Antibody substitutions at the surface of a Chryseobacterium DUF5655 protein

A helical tryptophan near the C-terminus marks the binding site on the target, a DUF5655 domain-containing protein from Chryseobacterium. The site also includes a hydrophobic patch and a stretch of exposed backbone, and the binder is an antibody Fv. All structures and outcomes described here come from computation rather than measurement.

Target sequence: METITQHQKQFQYAEAYISDMLMLKNIFLETQHLKKADHSFGLPFLLAKNDREVIAFASLIVNEKEKISFKIYDKNSMTEAEKRNFSSRAERYCRNNQTPNFQDPEQLKSSISSMISWLNTE

Starting design: VH: EVQLVQSGAEVKKPGSSVKVSCKASGGTFRDSLISWVRQAPGQGLEWMGGIIIIYGTANYAQKFQGRVTITADESTSTAYMELSSLRSEDTAVYYCARENMRVVKIDNGSWGQGTLVTVSS VL: NFMLTQPHSVSESPGKTVTISCTRSSGKFYPFFLYWYQQRPGSAPTTVIYRGKFRPSGVPDRFSGSIDSSSNSASLTISGLKTEDEADYYCQSLDSSLKYTVFGGGTKLTVL

Predicted complex (target, then binder):
């Protein structure tokens, strides 16, 4: 059991909006060392903020087994305990959602393709 | 599911102003892009402007810049459109429409029932 | 800004397939910002396609959307036409800055 009482911050969690996507693209490209977003960018659904700055996000993906999962991308500002807490939040978000992007891998693939097409313009 | 209910029909004289309200219920108003779209008799849909609630800043079609003001009140979940210096050609049904700005949600694009504004001398 | 051009009218018989085009005058269609609306006489519009090709709950799967990059056009395809599909149809796109919206001129679908 982990016991961490010092240096653990309370981040603000927020849902991802369409207006956040260009900023999240930049976080992704920088952390993944890429020039264009690929399908691992996914479809973002949850942000972690510190003092109004987005420092990490969770994004829906279709994994190698053709199942819906999520990935977390962070700017390397989270401890392992903070990452686990954010991951737990993201998992709960996914379990509580019944919309097709969370339940139908083919719809999610299409949503991701539409997102990538937009983000890689110019 | 978000429902949009608009204020009632109005009859106005040229040169006056009209302010139409659009009250949202259900869902999360804060997540909304609220657009105002009008339709003159026998004509198509014409976008006037919109407001992204979380951003708080409205944008307007060039045709209406200077005559239209779009605002929102989060405490009442209500958006407003005010059109000034009315002319007879402003006679139309005015709609509000909502799009969910959250990336992962399936958004059905709710529309209000429309508000008839008649401008006559 | 850009314009969205639709044919003024189209007609087709029940059971057949119709395609309604929407051509963007400049710049690229972004599927994520492409919508189609149905408006029956006397009613407010309703969404039949959002984000390029997805259907809201309650919209039959005979409605489909697509984009052709080579002609910079979007299409709404309605198969198995029914008389209740008779309506005006509008395409809509939001610009990439998220500030400006454009509607097509509308297409009157007659089901004969």
């Amino acid at each position: 059991m982990e016991t961490i009482t010092q240096h653990q911050k309370q981040f603000q969690y927020a849902e991802a909006y369409i207006s956040d996507m260009l900023m999240l693209k930049n976080i992704f490209l920088e952390t993944q060392h890429l020039k264009k977003a690929d399908h691992s960018f996914g479809l973002p659904f949850l942000l972690a903020k510190n003092d109004r700055e987005v420092i990490a996000f969770a994004s829906l993906i279709v994994n190698e087994k053709e199942k819906i999962s999520f990935k977390i991308y962070d700017k390397n500002s989270m401890t392992e305990a903070e990452k686990r807490n954010f991951s737990s939040r993201a998992e709960r978000y996914c379990r509580n959602n019944q919309t097709p992007n969370f339940q139908d891998p083919e719809q999610l693939k299409s949503s991701i393709s539409s997102m990538i097409s937009w983000l890689n313009t110019e | 599911e978000v429902q949009l209910v608009q204020s009632g029909a109005e009859v106005k004289k040229p040169g006056s102003s009209v302010k139409v309200s659009c009250k949202a219920s259900g869902g999360t108003f804060r997540d909304s892009l609220i657009s105002w779209v009008r339709q003159a008799p026998g004509q198509g849909l014409e976008w006037m402007g919109g407001i992204i609630i979380i951003y708080g800043t409205a944008n307007y079609a060039q045709k209406f810049q200077g005559r239209v003001t779009i605002t929102a009140d989060e405490s009442t979940s209500t958006a407003y459109m005010e059109l000034s210096s009315l002319r007879s050609e402003d006679t139309a049904v005015y709609y509000c429409a909502r799009e969910n700005m959250r990336v992962v949600k399936i958004d059905n694009g709710s529309w209000g029932q429309g508000t008839l504004v008649t401008v006559s001398s | 800004n850009f314009m969205l051009t639709q044919p003024h009218s189209v007609s087709e018989s029940p059971g057949k397939t119709v395609t309604i085009s929407c051509t963007r005058s400049s710049g690229k269609f972004y599927p994520f910002f492409l919508y189609w609306y149905q408006q029956r006489p006397g009613s407010a519009p309703t969404t039949v396609i959002y984000r390029g090709k997805f259907r809201p709950s309650g919209v039959p799967d005979r409605f489909s959307g697509s984009i052709d990059s080579s002609s910079n056009s979007a299409s709404l395809t309605i198969s198995g036409l029914k008389t209740e599909d008779e309506a005006d149809y509008y395409c809509q796109s939001l610009d990439s800055s998220l500030k400006y919206t454009v509607f097509g001129g509308g297409t009157k679908l007659t089901v004969l």

Heavy- and light-chain residues carry the prefixes H: and L:, and target residues carry none. Numbering is sequential along each chain. Each trial modifies, and is compared with, the best design so far, called the reference.

Trial 1 combines H:V103P, H:V104T, L:F33L and L:D95S. In CDR-H3, H:V103 forms a backbone-to-backbone hydrogen bond with A16 and nestles against Y17, I18, M21 and L43, while H:V104 touches L43, F45 and F102 and bonds through its backbone to N101. L:F33 contacts I18 and the tryptophan, W118; L:D95 has no lasting contact. The predicted effect is negative. Proline, lacking an amide hydrogen, loses the A16 bond, and L:L33 loses I18. Either loss could contribute.

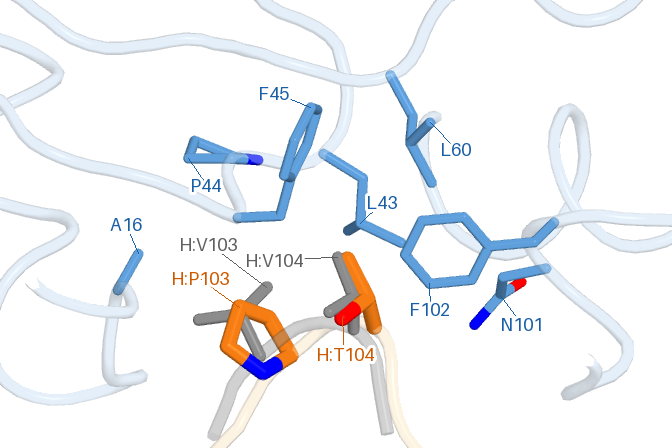
H:V103P and H:V104T near A16, L43, F45 and F102, with old side chains gray, new ones orange and target residues blue. In every panel, a dashed line is a polar contact in that particular model; the text follows the consensus of the predictions, so the two can differ.

Trial 2 makes H:E99D, H:N100F, H:V104T and H:I106V, all in CDR-H3. H:E99 has no stable partner, H:N100 grazes I18, H:V104 occupies the hydrophobic patch and H:I106 rests on P100. The calculation disfavors the set. Threonine preserves valine's contacts, H:V106 touches T99 and P100, and H:F100 does not engage the target. These modest changes do not clearly explain the result.

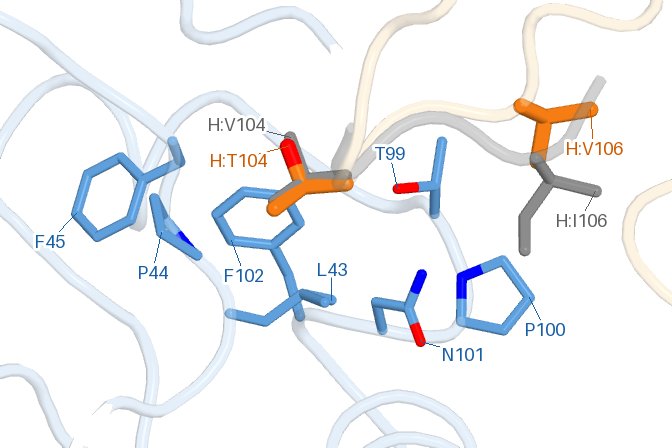
H:V104T and H:I106V near L43, F45, P100 and F102.

Trial 3 introduces H:E99V, H:V103W, H:K105W and L:L98H. Besides the backbone-paired H:V103, this replaces a lysine hydrogen-bonded to N97 and a leucine brushing I18. The combination is predicted to be very harmful. The complex cannot be modelled with confidence, so the new contacts are unknown. Tryptophan may be too bulky at H:103, though its effect is not isolated.

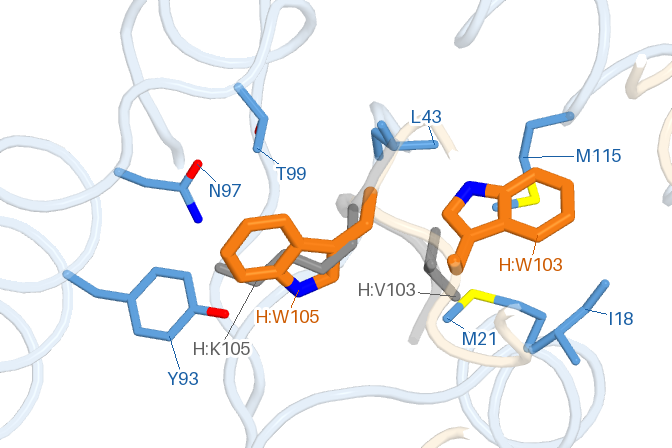
H:V103W and H:K105W with I18, M21, L43 and N97.

Trial 4 tests L:F32V in CDR-L1, where phenylalanine lies against I18, S114 and M115. The substitution is predicted to be harmless, with no clear gain, and is not kept. Valine touches W118 instead, suggesting that an aromatic ring is dispensable here.

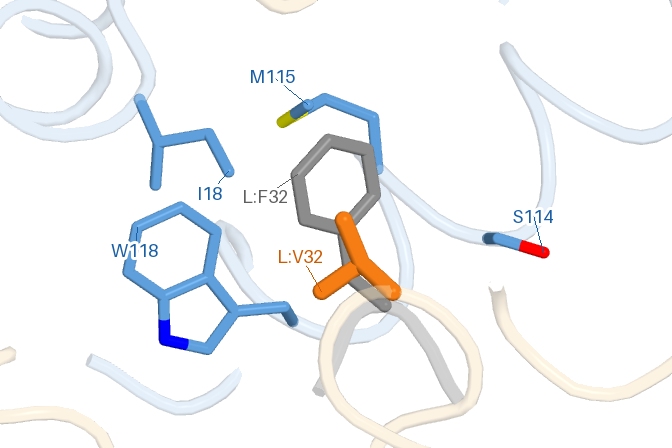
L:F32V near I18, S114, M115 and W118.

Trial 5 joins H:R102K, H:V104L, H:I106V and L:Y30Q. H:R102 forms a salt bridge with E15 and leans on Y17, H:V104 and H:I106 contact the patch and P100 respectively, and L:Y30 covers W118 and T121. The predicted effect is neutral, and the reference stands. Lysine keeps the salt bridge, leucine reaches L60, and glutamine hydrogen-bonds to S117 and the W118 backbone, while H:V106 loses P100. Gains and losses may cancel.

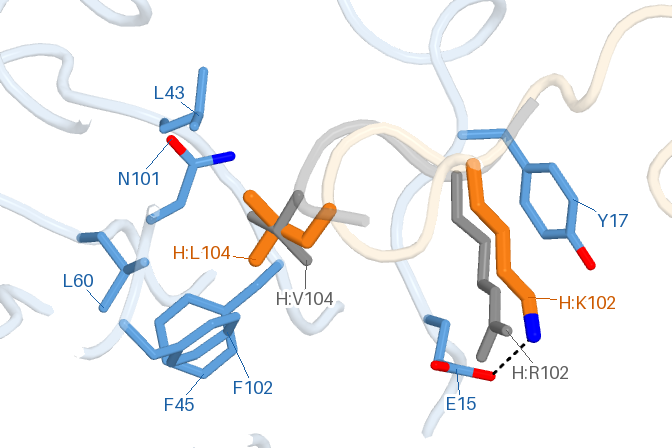
H:V104L and H:R102K near E15, Y17, L43, F45 and L60.

Trial 6 makes L:Y30S alone, removing the ring beside W118 and T121. The calculation is indifferent, so tyrosine stays. Serine still touches W118, although the T121 contact and the packing of H:M101 against I18 disappear. A large side chain seems unnecessary at L:30.

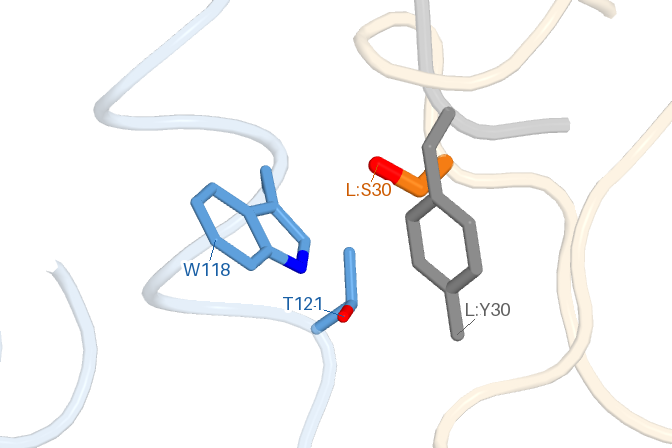
L:Y30S beside W118 and T121.

Trial 7 tests H:V103I, adding a carbon to the valine that pairs with A16 and contacts Y17, I18, M21 and L43. This is predicted to be harmful. Isoleucine keeps those neighbors but loses the A16 hydrogen bond. The extra bulk probably displaces the backbone, an inference consistent with the proline and tryptophan trials if that pairing matters.

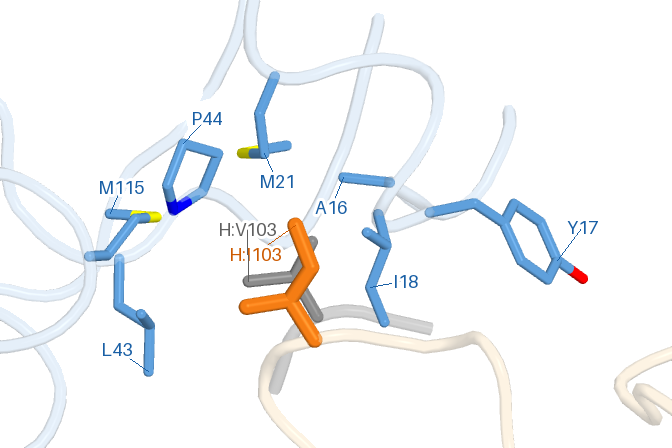
H:V103I among A16, Y17, I18, M21 and L43.

Trial 8 applies H:R102Y to the arginine that engages E15 and Y17. The prediction is essentially unchanged, and the substitution is set aside. Tyrosine contacts both residues and hydrogen-bonds to E15; elsewhere, H:K105 gains a salt bridge to E15 and H:M101 loses its I18 packing. A positive charge at H:102 thus appears optional, perhaps because the lysine compensates.

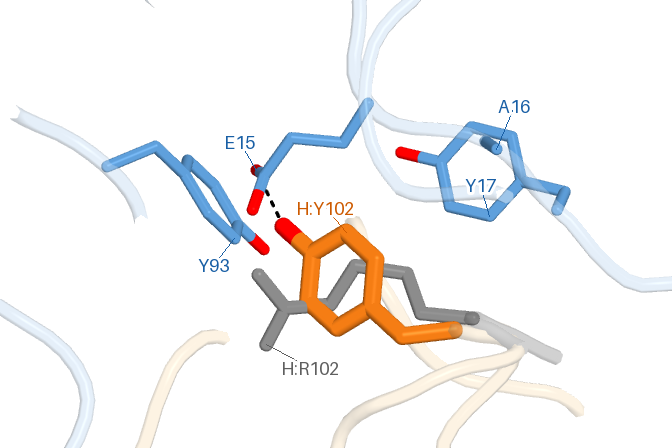
H:R102Y near E15, A16, Y17 and Y93.

Trial 9 combines H:I54V, H:A58T, H:I106L and L:Y30K. In CDR-H2, H:I54 touches Y17 and H:A58 makes no persistent contact; H:I106 meets P100, and L:Y30 meets W118 and T121. The calculation favors this design, which becomes the reference with all four substitutions. H:V54 retains Y17, H:L106 shifts to I18, and L:K30 lies along W118 while bonding to the T121 backbone. H:Y55 also gains a hydrogen bond to D20, and L:F32 reaches W118. The benefit may reflect a general resettling of the loops, and no single substitution can be credited.

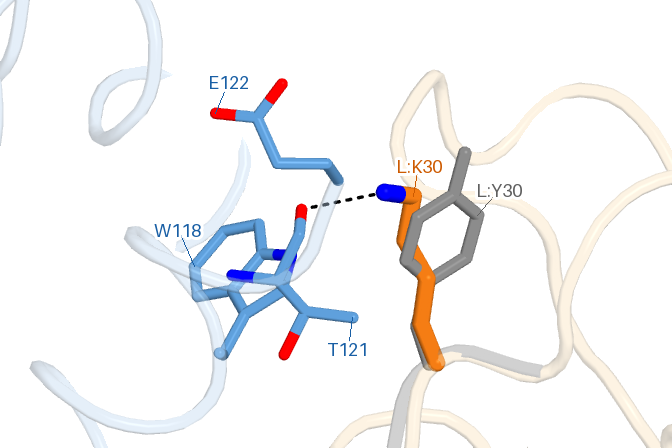
L:Y30K near W118, T121 and E122, with the old binder superimposed on the new pose.

Trial 10 makes H:V54Q, L:F33W and L:F54M. The outgoing residues contact Y17, W118 and, marginally, S110, respectively. The predicted effect is negative. Glutamine keeps Y17, tryptophan adds I18, and methionine in CDR-L2 meets Q107 and S111, but H:Y55 switches its hydrogen bond from D20 to S19. That switch may be costly; added contact alone does not ensure a better prediction.

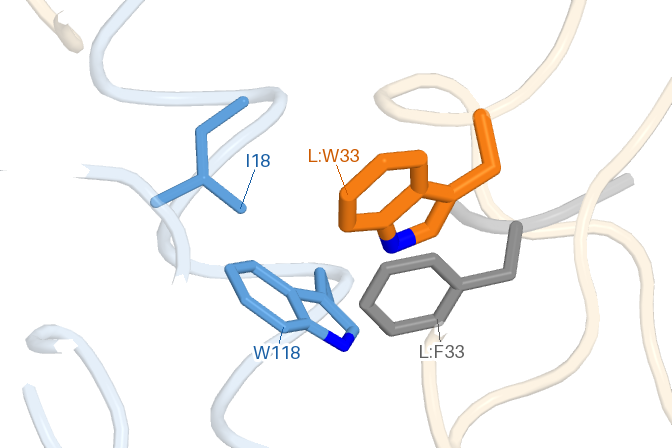
L:F33W beside I18 and W118.

Trial 11 introduces H:V104T, L:K30F and L:F32I. The valine sits on L43, F45 and F102, the lysine on W118 and T121, and the phenylalanine on I18, S114 and W118. Together the substitutions are predicted to be helpful, and all are carried forward. Threonine, similar to valine in shape, preserves the patch contacts and N101 bond. L:F30 covers W118 and T121, L:I32 touches M115 and W118, and H:Y55 settles against D20. Hydrophobic fit around W118 is a plausible reason. H:V104T also occurs in two disfavored sets, so its own effect is unresolved.

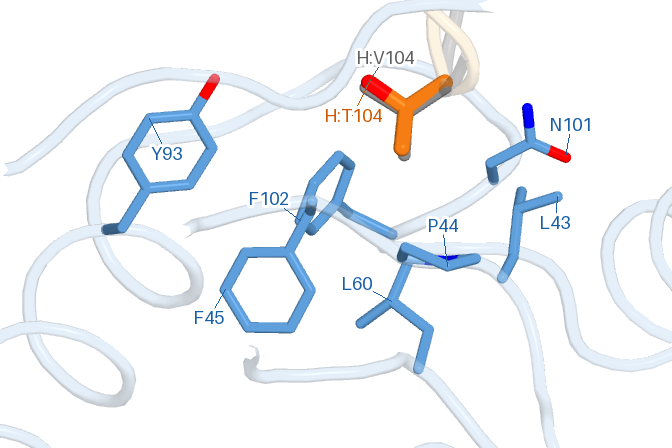
H:V104T near L43, F45, N101 and F102.

Trial 12 combines H:I52V, H:V103W, L:I32L and L:S96G. H:I52 and L:S96 only skim S19 and W118, respectively, whereas H:V103 pairs with A16 and L:I32 contacts M115 and W118. The calculation strongly disfavors the result. Tryptophan reaches toward S111 and M115 and loses the A16 bond; the bonds from H:R102 to Y93 and H:T104 to N101 also vanish. A new backbone bond from L:G96 to W118 does not rescue the design. Bulk at H:103 is again the likely, though unisolated, cause.

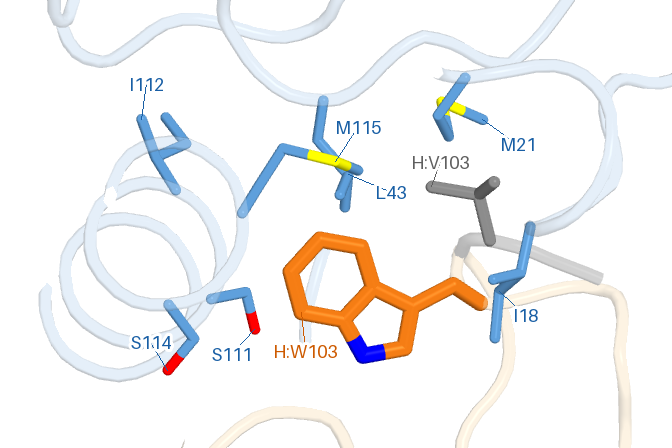
H:V103W with I18, M21, L43, S111 and M115.

Trial 13 tests H:R102H alone. Here the arginine lies against E15 and Y17, with a salt bridge to E15 and a hydrogen bond to Y93. The predicted effect is positive, and histidine enters the reference. It keeps both packing partners and hydrogen-bonds to E15, while H:V103 gains contact with P44, H:L106 with P100 and H:Y55 with S19. Its compact polar ring may let the loops seat more closely than the longer arginine, lysine or tyrosine, although the latter two are tested in an earlier background.

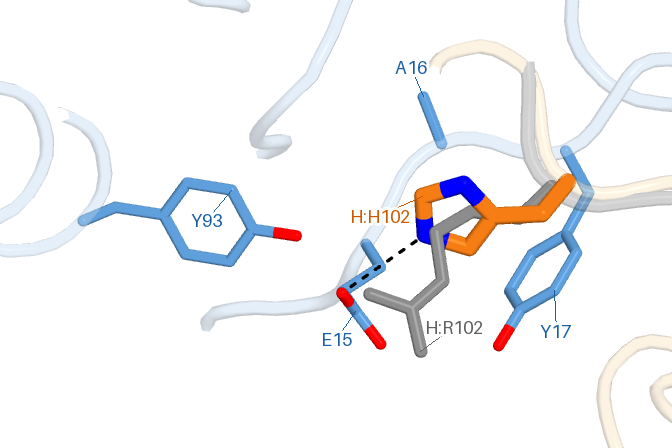
H:R102H near E15, A16, Y17 and Y93.

Trial 14 makes H:H102T, H:V103I and H:L106K. The histidine engages E15 and Y17, the valine pairs with A16, and the leucine rests on P100 and Q107. The predicted effect is strongly negative. Threonine scarcely reaches E15 or Y17, isoleucine loses the A16 bond along with Y17, M21 and P44, and lysine retains only P100. H:V103I is disfavored alone in trial 7, and weaker contact at the neighboring position may compound the damage.

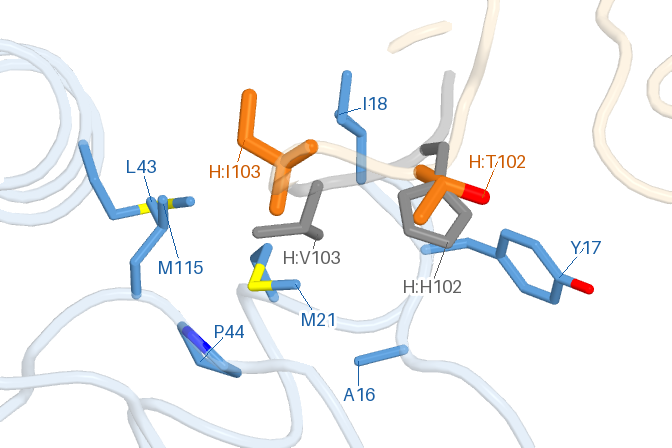
H:V103I and H:H102T near A16, Y17, I18, M21 and L43.

The best design overall comes from trial 13. It has a confidently modelled interface and is strongly favored over the start, carrying H:I54V, H:A58T, H:R102H, H:V104T, H:I106L, L:Y30F and L:F32I.

Final design: VH: EVQLVQSGAEVKKPGSSVKVSCKASGGTFRDSLISWVRQAPGQGLEWMGGIIIVYGTTNYAQKFQGRVTITADESTSTAYMELSSLRSEDTAVYYCARENMHVTKLDNGSWGQGTLVTVSS VL: NFMLTQPHSVSESPGKTVTISCTRSSGKFFPIFLYWYQQRPGSAPTTVIYRGKFRPSGVPDRFSGSIDSSSNSASLTISGLKTEDEADYYCQSLDSSLKYTVFGGGTKLTVL

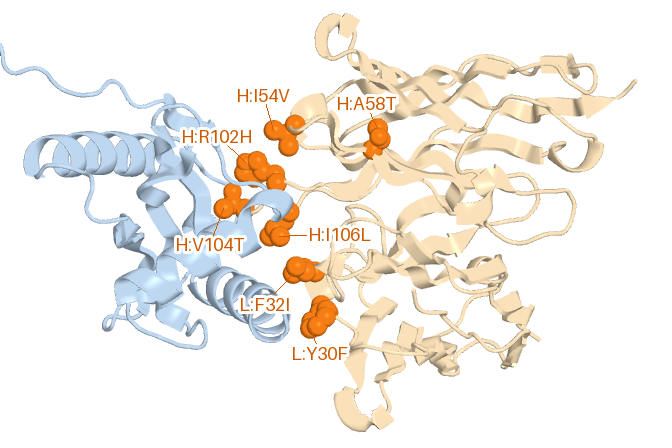
The whole final complex, with the target pale blue, the binder pale orange and side chains that differ from the start as orange spheres.

Against this target, the predictions favor a CDR-H3 whose backbone pairs with I18 through H:M101 and with A16 through H:V103. Valine is the preferred residue among those tried at H:103. Beside it, H:102 suits a compact polar ring that reaches E15 and Y17, while H:104 accommodates valine, threonine or leucine against L43, F45 and F102. Leucine at H:106 covers P100, and CDR-H2 supplies a small hydrophobic side chain at H:54 for Y17 and a tyrosine at H:55 for D20. Around W118, the favored design places hydrophobic residues at L:30, L:32 and L:33, with the first two tolerating smaller replacements. The predictions argue most clearly against proline or anything larger than valine at H:103, and more tentatively, from combined substitutions only, against shortening H:102 to threonine or replacing L:F33.